Interviewer: The target is Heme-binding protein 1 from Daphnia: MTSIRKDYEERIYPPQTWVRTSMRNNSREDCTYPMFWKLFNYISGQNGRQLKIPMTAPVSVLVQPDDDQCGGAAAGDLQTTFTMAFYIPAPFDQDPPEPNESSVTIEYRPELRIFVRTYGGFTNDRIDQEERCHLLASLTAEDREMVQQSQPGSVHYCAGYDPPLKLFFRRNEIWLPIIQPGLTGVNNQSDGITTILTP

The starting antibody Fv, numbered sequentially along each chain, is: VH: EVQLVESGGGLVQPGGSLRLSCAASGFTISDYFMHWVRQAPGKGLEWVARINADGGSARYADSVKGRFTISADTSKNTAYLQMNSLRAEDTAVYYCSRLEDEEFFALGVWGQGTLVTVSS VL: DIQMTQSPSSLSASVGDRVTITCRASQDISNGLAWYQQKPGKAPKLLIYSAIFLQSGVPSRFSGSRSGTDFTLTISSLQPEDFATYYCQQIYSPKGTFGQGTKVEIK

Predicted starting complex, target first:
């Protein structure tokens, strides 16, 4: 793994199981609490086997805006699909219980290769956009090519390691997923490509 | 020790204005969501407004939208509620509160409140 | 906006009684509910967060539970110091709306 020590690193995650929920809104802030509570409900026993699953870190949020993310657009007017997910740890990951709520689903996320920018402090829609744009601008030409070859490059993940709104030693991350060569094929099965770019 | 102290309440005529202050100590307000909650005499609690930690995003109850403005001054570690076009129904004790992450967004820190009376 | 309907509006009970206060949400809010105690002339005090968790320093006679959109605060053995008004608040959304309150009077 050749990590660039400037403003980002490259990371590879093995296949992982996540529980997720999505909301569409022009403000991540207005979506964060409802999405959190839906997922918390699942891990607290609102599932087919009434299992309690440990809450994990990081929490990931896939951000899929309707429009371009860089360039200082009026963020408050953009409609965005946010998908929040909790990582499901062993031993629950191999056979996670079925969610009781239809808006909550299990994601079997494949091996994920990402470029990661880590930053501290508070985060919101504006800061998220600034940090993502910083990450994009800091990429090497080779790494930028890999991001551009991924499906519509307007999507990214925000990852948080701390409760929202917490101070000191906050660890926030921007994840830019990249696809392995040969994963961009078009067919009626969207699992591989859609999973990498769009859950 | 974490504390919130409200000030700036008083008697004001309908149509008038007041600015409430919420001075924080023991923590940095820019790291938290700060809320205003009010309670009319003999009545229940009513959420009024919230400002996010960076001071860039505010939300308001429908009853005060367009008349009240929540803000923060991080250099003074103080949140504010500017109340304009005051009405008799705005008469209440106004509490400042801090939203808690560890308590899943509950309001765990409260000030003592400041009374606003809107009367001719 | 999420409406919180709290009942009863008031009740009287004796020391030692089991007291139950109910709050119903107008939609699913998961465990996104907090309970507060307010004594006359004082600010509210957080009792229960996430519907079921007891705040630090709150006596164990207080408990919270959830069944769907119905939430319950229970005082297992009422004490003289429990004379207060109790409020639920949905903490599911940033516009955290409150229930109307329940006044508990002790005889």
């Amino acid at each position: 793994m050749t990590s660039i020590r400037k403003d980002y690193e490259e990371r590879i995650y093995p296949p992982q199981t996540w529980v997720r929920t999505s909301m569409r809104n022009n403000s991540r802030e207005d979506c964060t609490y409802p999405m959190f509570w839906k997922l918390f409900n699942y891990i607290s026993g609102q599932n087919g086997r009434q299992l309690k699953i440990p809450m994990t870190a990081p929490v990931s949020v896939l951000v899929q805006p309707d429009d371009d993310q860089c360039g200082g657009a009026a963020a408050g007017d953009l409609q965005t699909t946010f998908t929040m997910a909790f990582y499901i740890p062993a031993p629950f990951d191999q056979d996670p219980p079925e969610p009781n709520e239809s808006s909550v689903t299990i994601e079997y996320r494949p091996e994920l290769r990402i470029f990661v920018r880590t930053y501290g402090g508070f985060t919101n829609d504006r800061i998220d956009q600034e940090e993502r744009c910083h990450l994009l601008a800091s990429l090497t030409a080779e790494d930028r090519e890999m991001v551009q070859q991924s499906q519509p490059g307007s999507v990214h993940y925000c990852a948080g390691y701390d409760p929202p709104l917490k101070l000191f030693f906050r660890r926030n991350e921007i994840w830019l997923p990249i696809i392995q060569p040969g994963l961009t094929g078009v067919n009626n099965q969207s699992d591989g490509i859609t999973t990498i770019l769009t859950p | 020790e974490v504390q919130l102290v409200e000030s700036g309440g008083g008697l004001v005529q309908p149509g008038g204005s007041l600015r409430l202050s919420c001075a924080a100590s023991g923590f940095t307000i820019s790291d938290y969501f700060m809320h205003w909650v009010r309670q009319a005499p003999g009545k229940g609690l009513e959420w009024v407004a919230r400002i996010n930690a960076d001071g860039g995003s505010a939300r308001y109850a429908d009853s005060v939208k367009g008349r009240f403005t929540i803000s923060a001054d991080t250099s003074k570690n103080t949140a504010y509620l500017q109340m304009n076009s005051l009405r008799a129904e705005d008469t209440a004790v106004y509490y400042c509160s801090r939203l808690e992450d560890e308590e899943f967004f509950a309001l765990g820190v409260w000030g003592q409140g400041t009374l606003v009376t809107v009367s001719s | 906006d999420i409406q919180m309907t709290q009942s009863p509006s008031s009740l009287s009970a004796s020391v030692g009684d089991r007291v139950t206060i109910t709050c119903r949400a107008s939609q699913d809010i998961s465990n996104g509910l907090a309970w507060y105690q307010q004594k006359p002339g004082k600010a509210p005090k957080l009792l229960i967060y996430s519907a079921i968790f007891l705040q630090s320093g709150v006596p164990s006679r207080f408990s919270g539970s959830r069944s769907g959109t119905d939430f319950t605060l229970t005082i297992s053995s009422l004490q003289p110091e429990d004379f207060a008004t109790y409020y639920c608040q949905q903490i599911y959304s940033p516009k955290g709306t409150f229930g109307q309150g329940t006044k508990v009077e002790i005889k």

Designer: All structures and binding effects here are inferred by computation rather than observed.

Interviewer: With light Ser30 to Asp and light Gly32 to Asn, would the binder hold on more firmly?

Designer: No, far less firmly, by prediction. In CDR-L1, Ser30 hydrogen-bonds to the target's Trp37 backbone and rests against Trp37 and Asn41, while Gly32 grazes Trp37. The variant has no reliable placement, so either swap could be responsible.

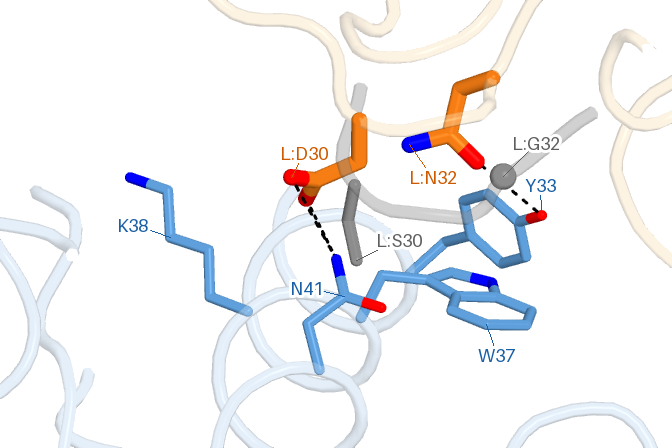
Light Ser30 to Asp and Gly32 to Asn near target Trp37 and Asn41, with old side chains gray, new ones orange and target residues blue. Only one of the repeated predictions is pictured each time, with dashes for its possible hydrogen bonds; the description keeps to bonds found in a majority of the models.

Interviewer: How does binding shift, if at all, with heavy Asp54 to Gln and heavy Asp101 to Leu?

Designer: Predicted binding hardly shifts, so the starting design stays. In CDR-H2, Gln54 gives up a salt bridge to target Arg126 and a hydrogen bond to Asn124. In CDR-H3, Leu101 touches target Lys166 but cannot make aspartate's hydrogen bonds to that loop's backbone. The contacts don't explain why these losses cost so little.

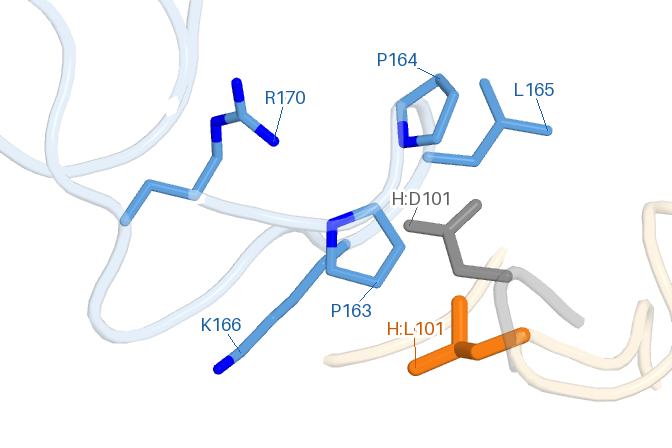
Heavy Asp101 to Leu beside target Pro163 through Lys166.

Interviewer: Do heavy Phe104 to Leu, light Ser30 to Val and light Asn31 to Leu make the binder less effective?

Designer: Yes, far less effective in the model, with no dependable pose. All three original residues touch target Trp37, and Phe104 also meets Phe36 and Phe40. Losing an aromatic ring and two polar groups may spoil that fit.

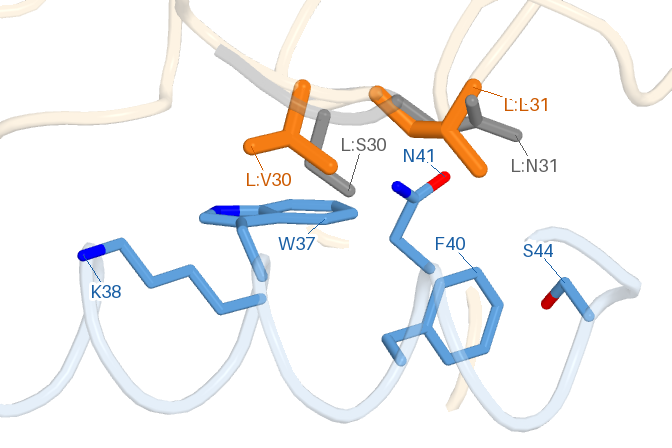
Light Ser30 to Val and Asn31 to Leu near target Trp37 and Asn41.

Interviewer: I'm tempted to drop heavy Asp101 to Glu with light Lys95 to Tyr. Would I miss a better binder?

Designer: Yes, it is predicted to bind better and becomes the best design so far. The longer Glu101 trades backbone hydrogen bonds for a salt bridge with target Arg170 and packing on Leu167, though heavy Glu102 loses its bridge to target Lys166. In CDR-L3, Tyr95 brushes target Asp30, where lysine made no lasting contact. Either swap could supply the gain.

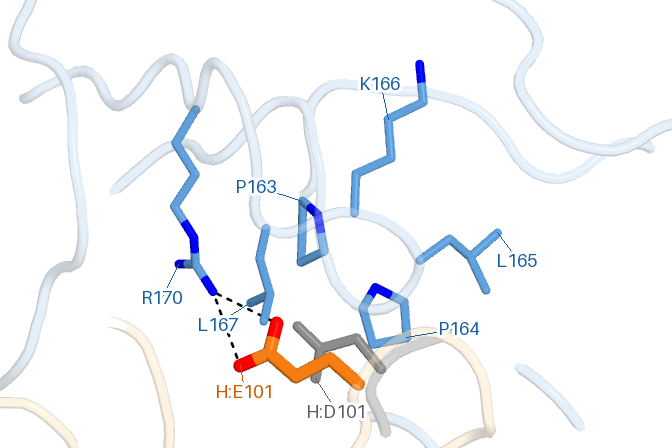
Heavy Asp101 to Glu among target Lys166, Leu167 and Arg170.

Interviewer: Are heavy Leu99 to Phe and light Ser30 to Arg tolerated without loss of affinity?

Designer: No, predicted affinity falls sharply, and the pose becomes uncertain. Leu99 lies against target Tyr33, and Ser30 now hydrogen-bonds to both Trp37 and Asn41. Both replacements are bulkier and may not fit.

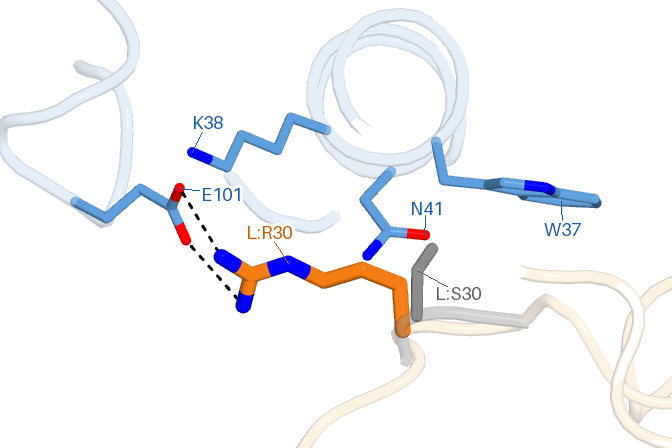
Light Ser30 to Arg near target Trp37, Lys38 and Asn41.

Interviewer: Would heavy Ser30 to Asp with light Tyr92 to Leu give a firmer hold?

Designer: No, a much weaker one is expected, without a credible pose. This serine, in CDR-H1, only skims target Phe122, whereas Tyr92 packs against target Pro34 and Trp37. I suspect the lost ring, since aromatics pair well with proline and tryptophan, but the swaps aren't separated.

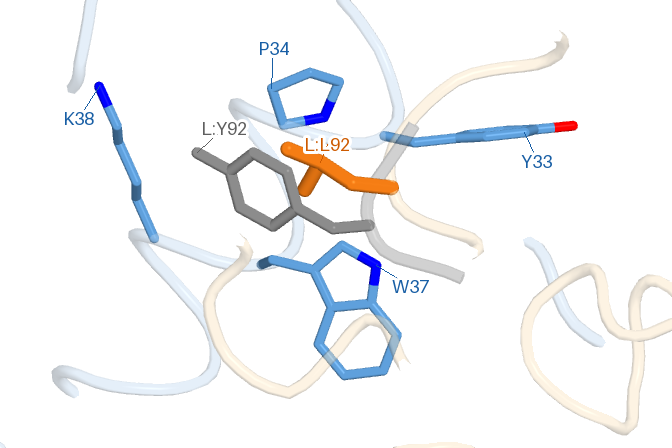
Light Tyr92 to Leu beside target Pro34 and Trp37.

Interviewer: Where does binding move with heavy Glu102 to Asp, heavy Phe104 to Leu and light Gly32 to Arg?

Designer: Steeply downward, by prediction, with no settled placement. Glu102 lies along target Leu165 and Lys166, and Phe104 links Leu165 with the helix's aromatics. Shortening either might loosen the packing, while arginine adds bulk near target Trp37.

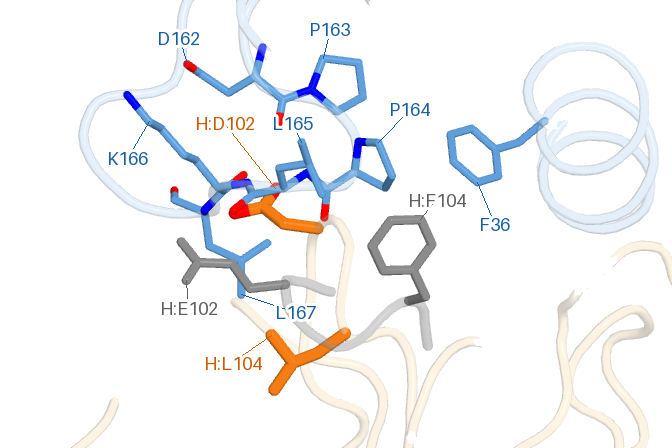
Heavy Phe104 to Leu and Glu102 to Asp, laid onto the earlier design's pose, near target Phe36, Leu165 and Lys166.

Interviewer: Do light Gly32 to Lys and light Tyr92 to Asn reduce the binder's effectiveness?

Designer: Yes, greatly, in the computed comparison, and no trustworthy pose emerges. Asparagine offers little of tyrosine's broad surface for target Pro34 and Trp37, and lysine puts a long side chain where there was none. Either could disturb that patch.

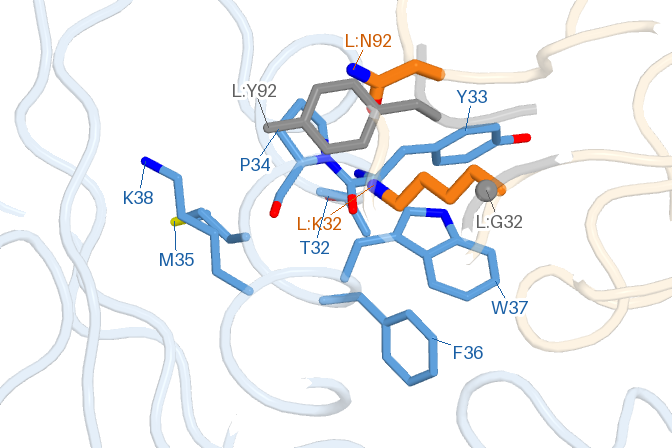
Light Tyr92 to Asn and Gly32 to Lys, laid onto the earlier design's pose, around target Pro34 and Trp37.

Interviewer: If I skip heavy Glu102 to Asp, light Gly32 to Arg and light Pro94 to Ile together, do I miss a better binder?

Designer: No, predicted binding declines heavily. Pro94, in CDR-L3, sits against target Tyr33, but the new pose is too uncertain to show what isoleucine does. The other swaps both appeared in an earlier poor design, which makes them suspects.

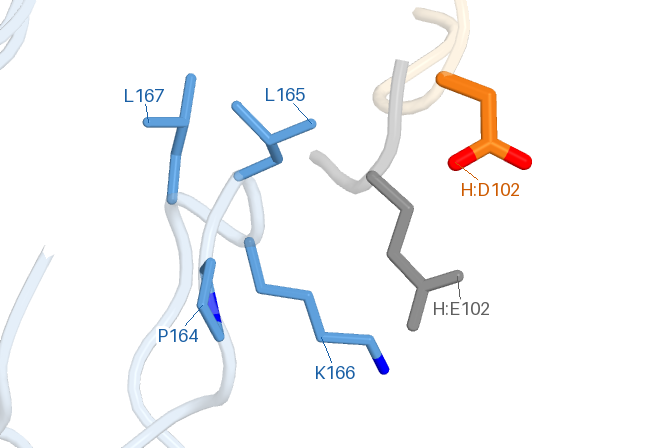
Heavy Glu102 to Asp beside target Leu165 and Lys166.

Interviewer: Is light Pro94 to Ile tolerated by itself?

Designer: Yes, and predicted affinity even improves, making this the best design so far. Isoleucine keeps the contact with target Tyr33 and extends to Glu29 and Asp30, probably filling the space better. Heavy Arg50 gains a hydrogen bond to target Tyr33, and light Tyr95 settles against target Asp30, although heavy Glu101 loses its salt bridge. A helpful swap was hidden by its companions.

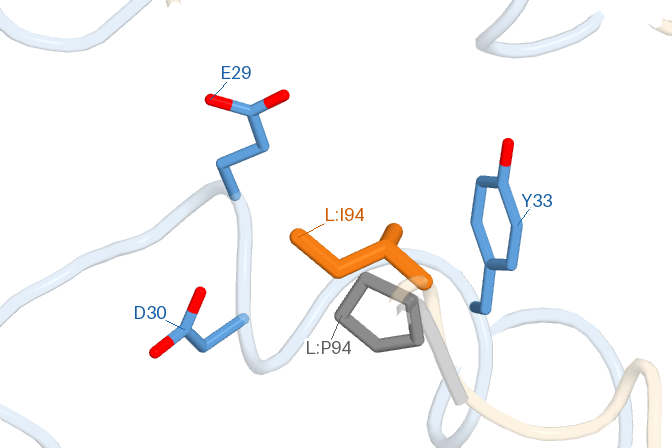
Light Pro94 to Ile against target Glu29, Asp30 and Tyr33.

Interviewer: Would the grip be firmer with heavy Arg59 to Val and light Tyr95 to Phe?

Designer: No, it is modelled as far weaker. Arg59 forms salt bridges with target Glu29 and Asp30 and a hydrogen bond with Ser27; valine loses them all. Without its hydroxyl, Phe95 cannot hydrogen-bond to target Asp30 and scarcely reaches it. Heavy Arg50's bond to target Tyr33 also goes. This acidic patch seems to need positive or polar partners.

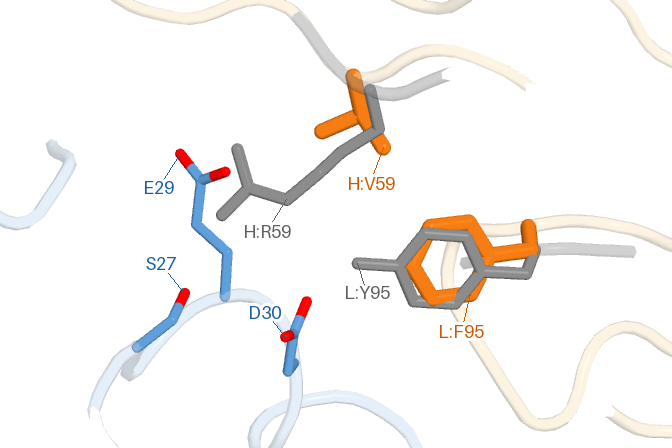
Heavy Arg59 to Val and light Tyr95 to Phe facing target Ser27, Glu29 and Asp30.

Interviewer: Does heavy Gly55 to Glu shift binding?

Designer: Not appreciably in the prediction, so glycine stays. Its backbone hydrogen bond to target Arg126 gives way to a bond with Asn124 and packing against Asn124 and Ile127. Heavy Glu101 regains its bridge, while heavy Ser57 loses a bond to target Glu29. These changes may cancel.

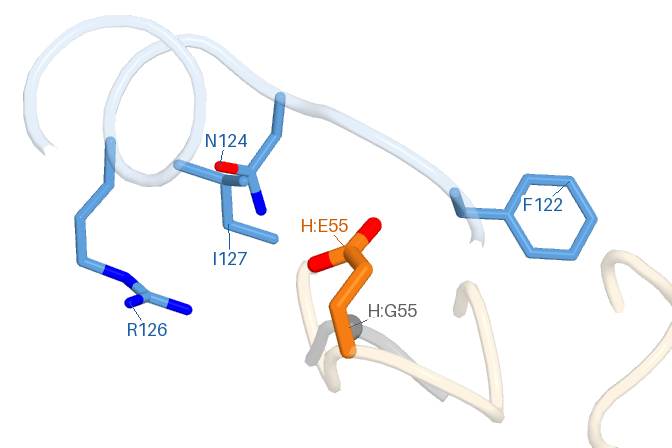
Heavy Gly55 to Glu near target Asn124, Arg126 and Ile127.

Interviewer: Does light Gly32 to Arg alone make the binder less effective?

Designer: Yes, it is predicted to be far less effective, with no convincing pose. Glycine makes only a glancing contact with target Trp37, so its value probably lies in leaving room or allowing the loop's shape. This swap could account for both earlier setbacks that contained it.

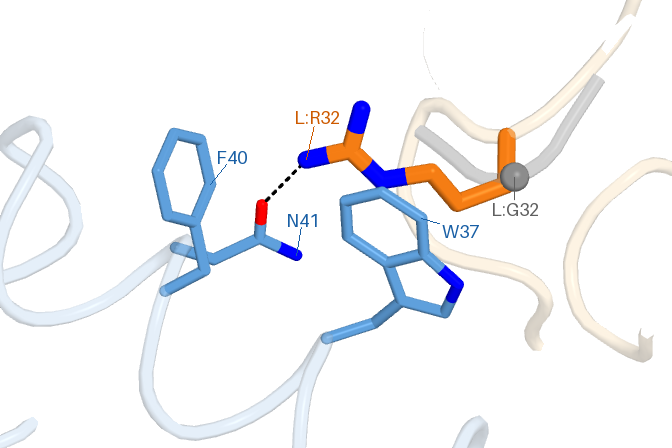
Light Gly32 to Arg near target Trp37, Phe40 and Asn41.

Interviewer: Would leaving out the design with heavy Ala58 to Thr, heavy Glu103 to Leu and light Ile91 to Val cost me a better binder?

Designer: Yes, its computed binding is better, and it becomes the best design so far. Neither heavy position steadily touches the target, before or after. Val91 keeps the backbone hydrogen bond to target Trp37 but loses its packing there, as does light Ser50. The contacts don't explain the gain.

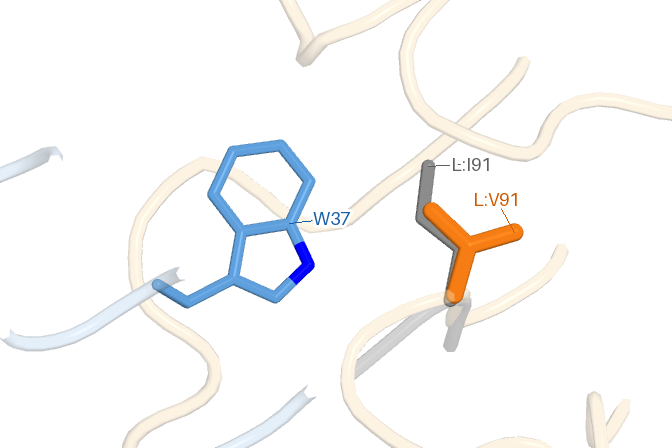
Light Ile91 to Val beside target Trp37.

Interviewer: Does affinity survive heavy Asn52 to Tyr, light Gly32 to Ser and light Val91 to Pro?

Designer: No, much is predicted to be lost, along with any clear pose. Tyrosine may crowd target Phe122, where Asn52 packs. Serine adds a side chain near target Trp37, and proline could distort the backbone that hydrogen-bonds to it. None can be singled out.

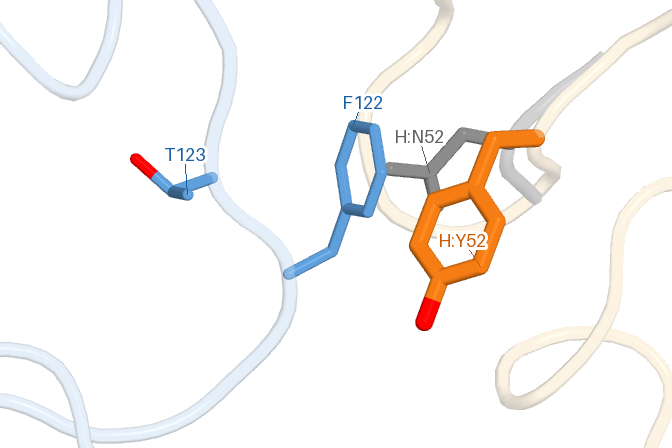
Heavy Asn52 to Tyr near target Phe122 and Thr123.

Interviewer: Would heavy Phe33 to Tyr and heavy Gly55 to Ile tighten the hold?

Designer: No, it is expected to be about as firm, and neither is kept. In CDR-H1, Tyr33 retains target Phe122 but loses Phe168. Ile55 exchanges the backbone bond to target Arg126 for packing on Phe122, Asn124 and Ile127, while CDR-H3 contacts reshuffle. Position 55 seems to have room to spare.

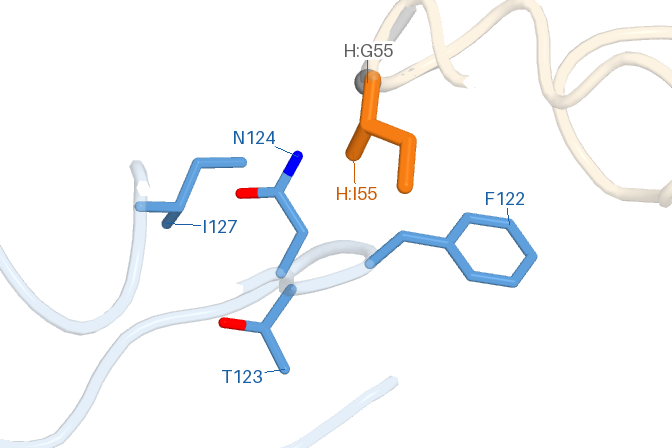
Heavy Gly55 to Ile near target Phe122, Asn124 and Ile127.

Interviewer: What shift comes with heavy Asp54 to Glu?

Designer: Essentially none is predicted, so aspartate stays. By now it only brushes target Gly121 and Phe122, and the longer glutamate packs against Phe122. Light Asp28 gains a hydrogen bond to target Asn41, while light Asn31 loses touch with target Trp37. As the glutamine design suggested, this position seems forgiving.

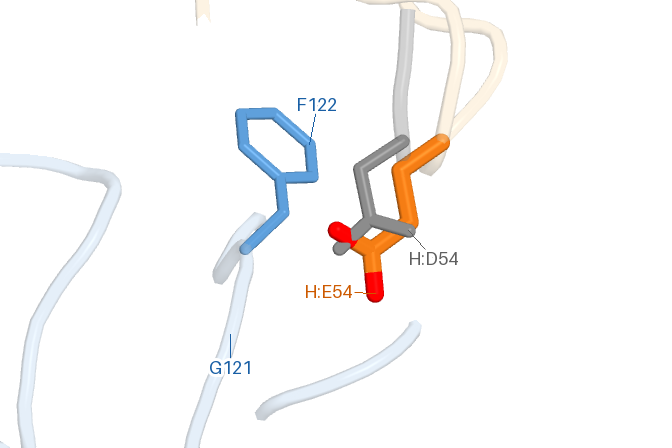
Heavy Asp54 to Glu beside target Gly121 and Phe122.

Interviewer: Which design is best overall?

Designer: The one carrying heavy Thr58, Glu101 and Leu103 with light Val91, Ile94 and Tyr95. It is predicted to bind far better than the start, with a confidently modelled interface: VH: EVQLVESGGGLVQPGGSLRLSCAASGFTISDYFMHWVRQAPGKGLEWVARINADGGSTRYADSVKGRFTISADTSKNTAYLQMNSLRAEDTAVYYCSRLEEELFFALGVWGQGTLVTVSS VL: DIQMTQSPSSLSASVGDRVTITCRASQDISNGLAWYQQKPGKAPKLLIYSAIFLQSGVPSRFSGSRSGTDFTLTISSLQPEDFATYYCQQVYSIYGTFGQGTKVEIK

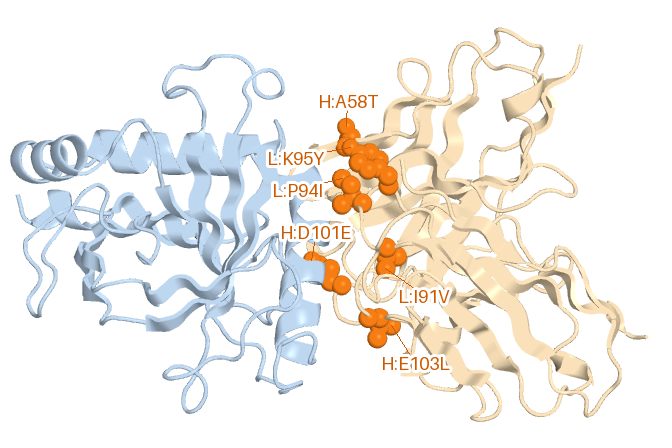
The final complex, target pale blue and binder pale orange, with side chains that differ from the start as orange spheres.

Interviewer: What does this target want from a binder?

Designer: The predictions favor aromatics against the target helix bearing Tyr33, Pro34, Phe36, Trp37 and Phe40, supplied by heavy Phe104 and Phe105 and light Tyr92. Near target Trp37, they favor small residues, light Ser30 and Gly32, and the backbone hydrogen bond from light 91.

The target's acidic Glu29 and Asp30 suit heavy Arg50 and Arg59, the hydroxyl of light Tyr95 and the branched bulk of light Ile94. Across the site, heavy Phe33 covers target Phe122 and Phe168, and heavy Glu101 pairs with target Arg170, though that bridge comes and goes. Heavy 54 and 55 accept variation without predicted gain.

The predictions argue against arginine at light 32 and, less certainly because those swaps came in groups, against enlarging light 30, removing the aromatic rings or stripping polar partners from the acidic patch.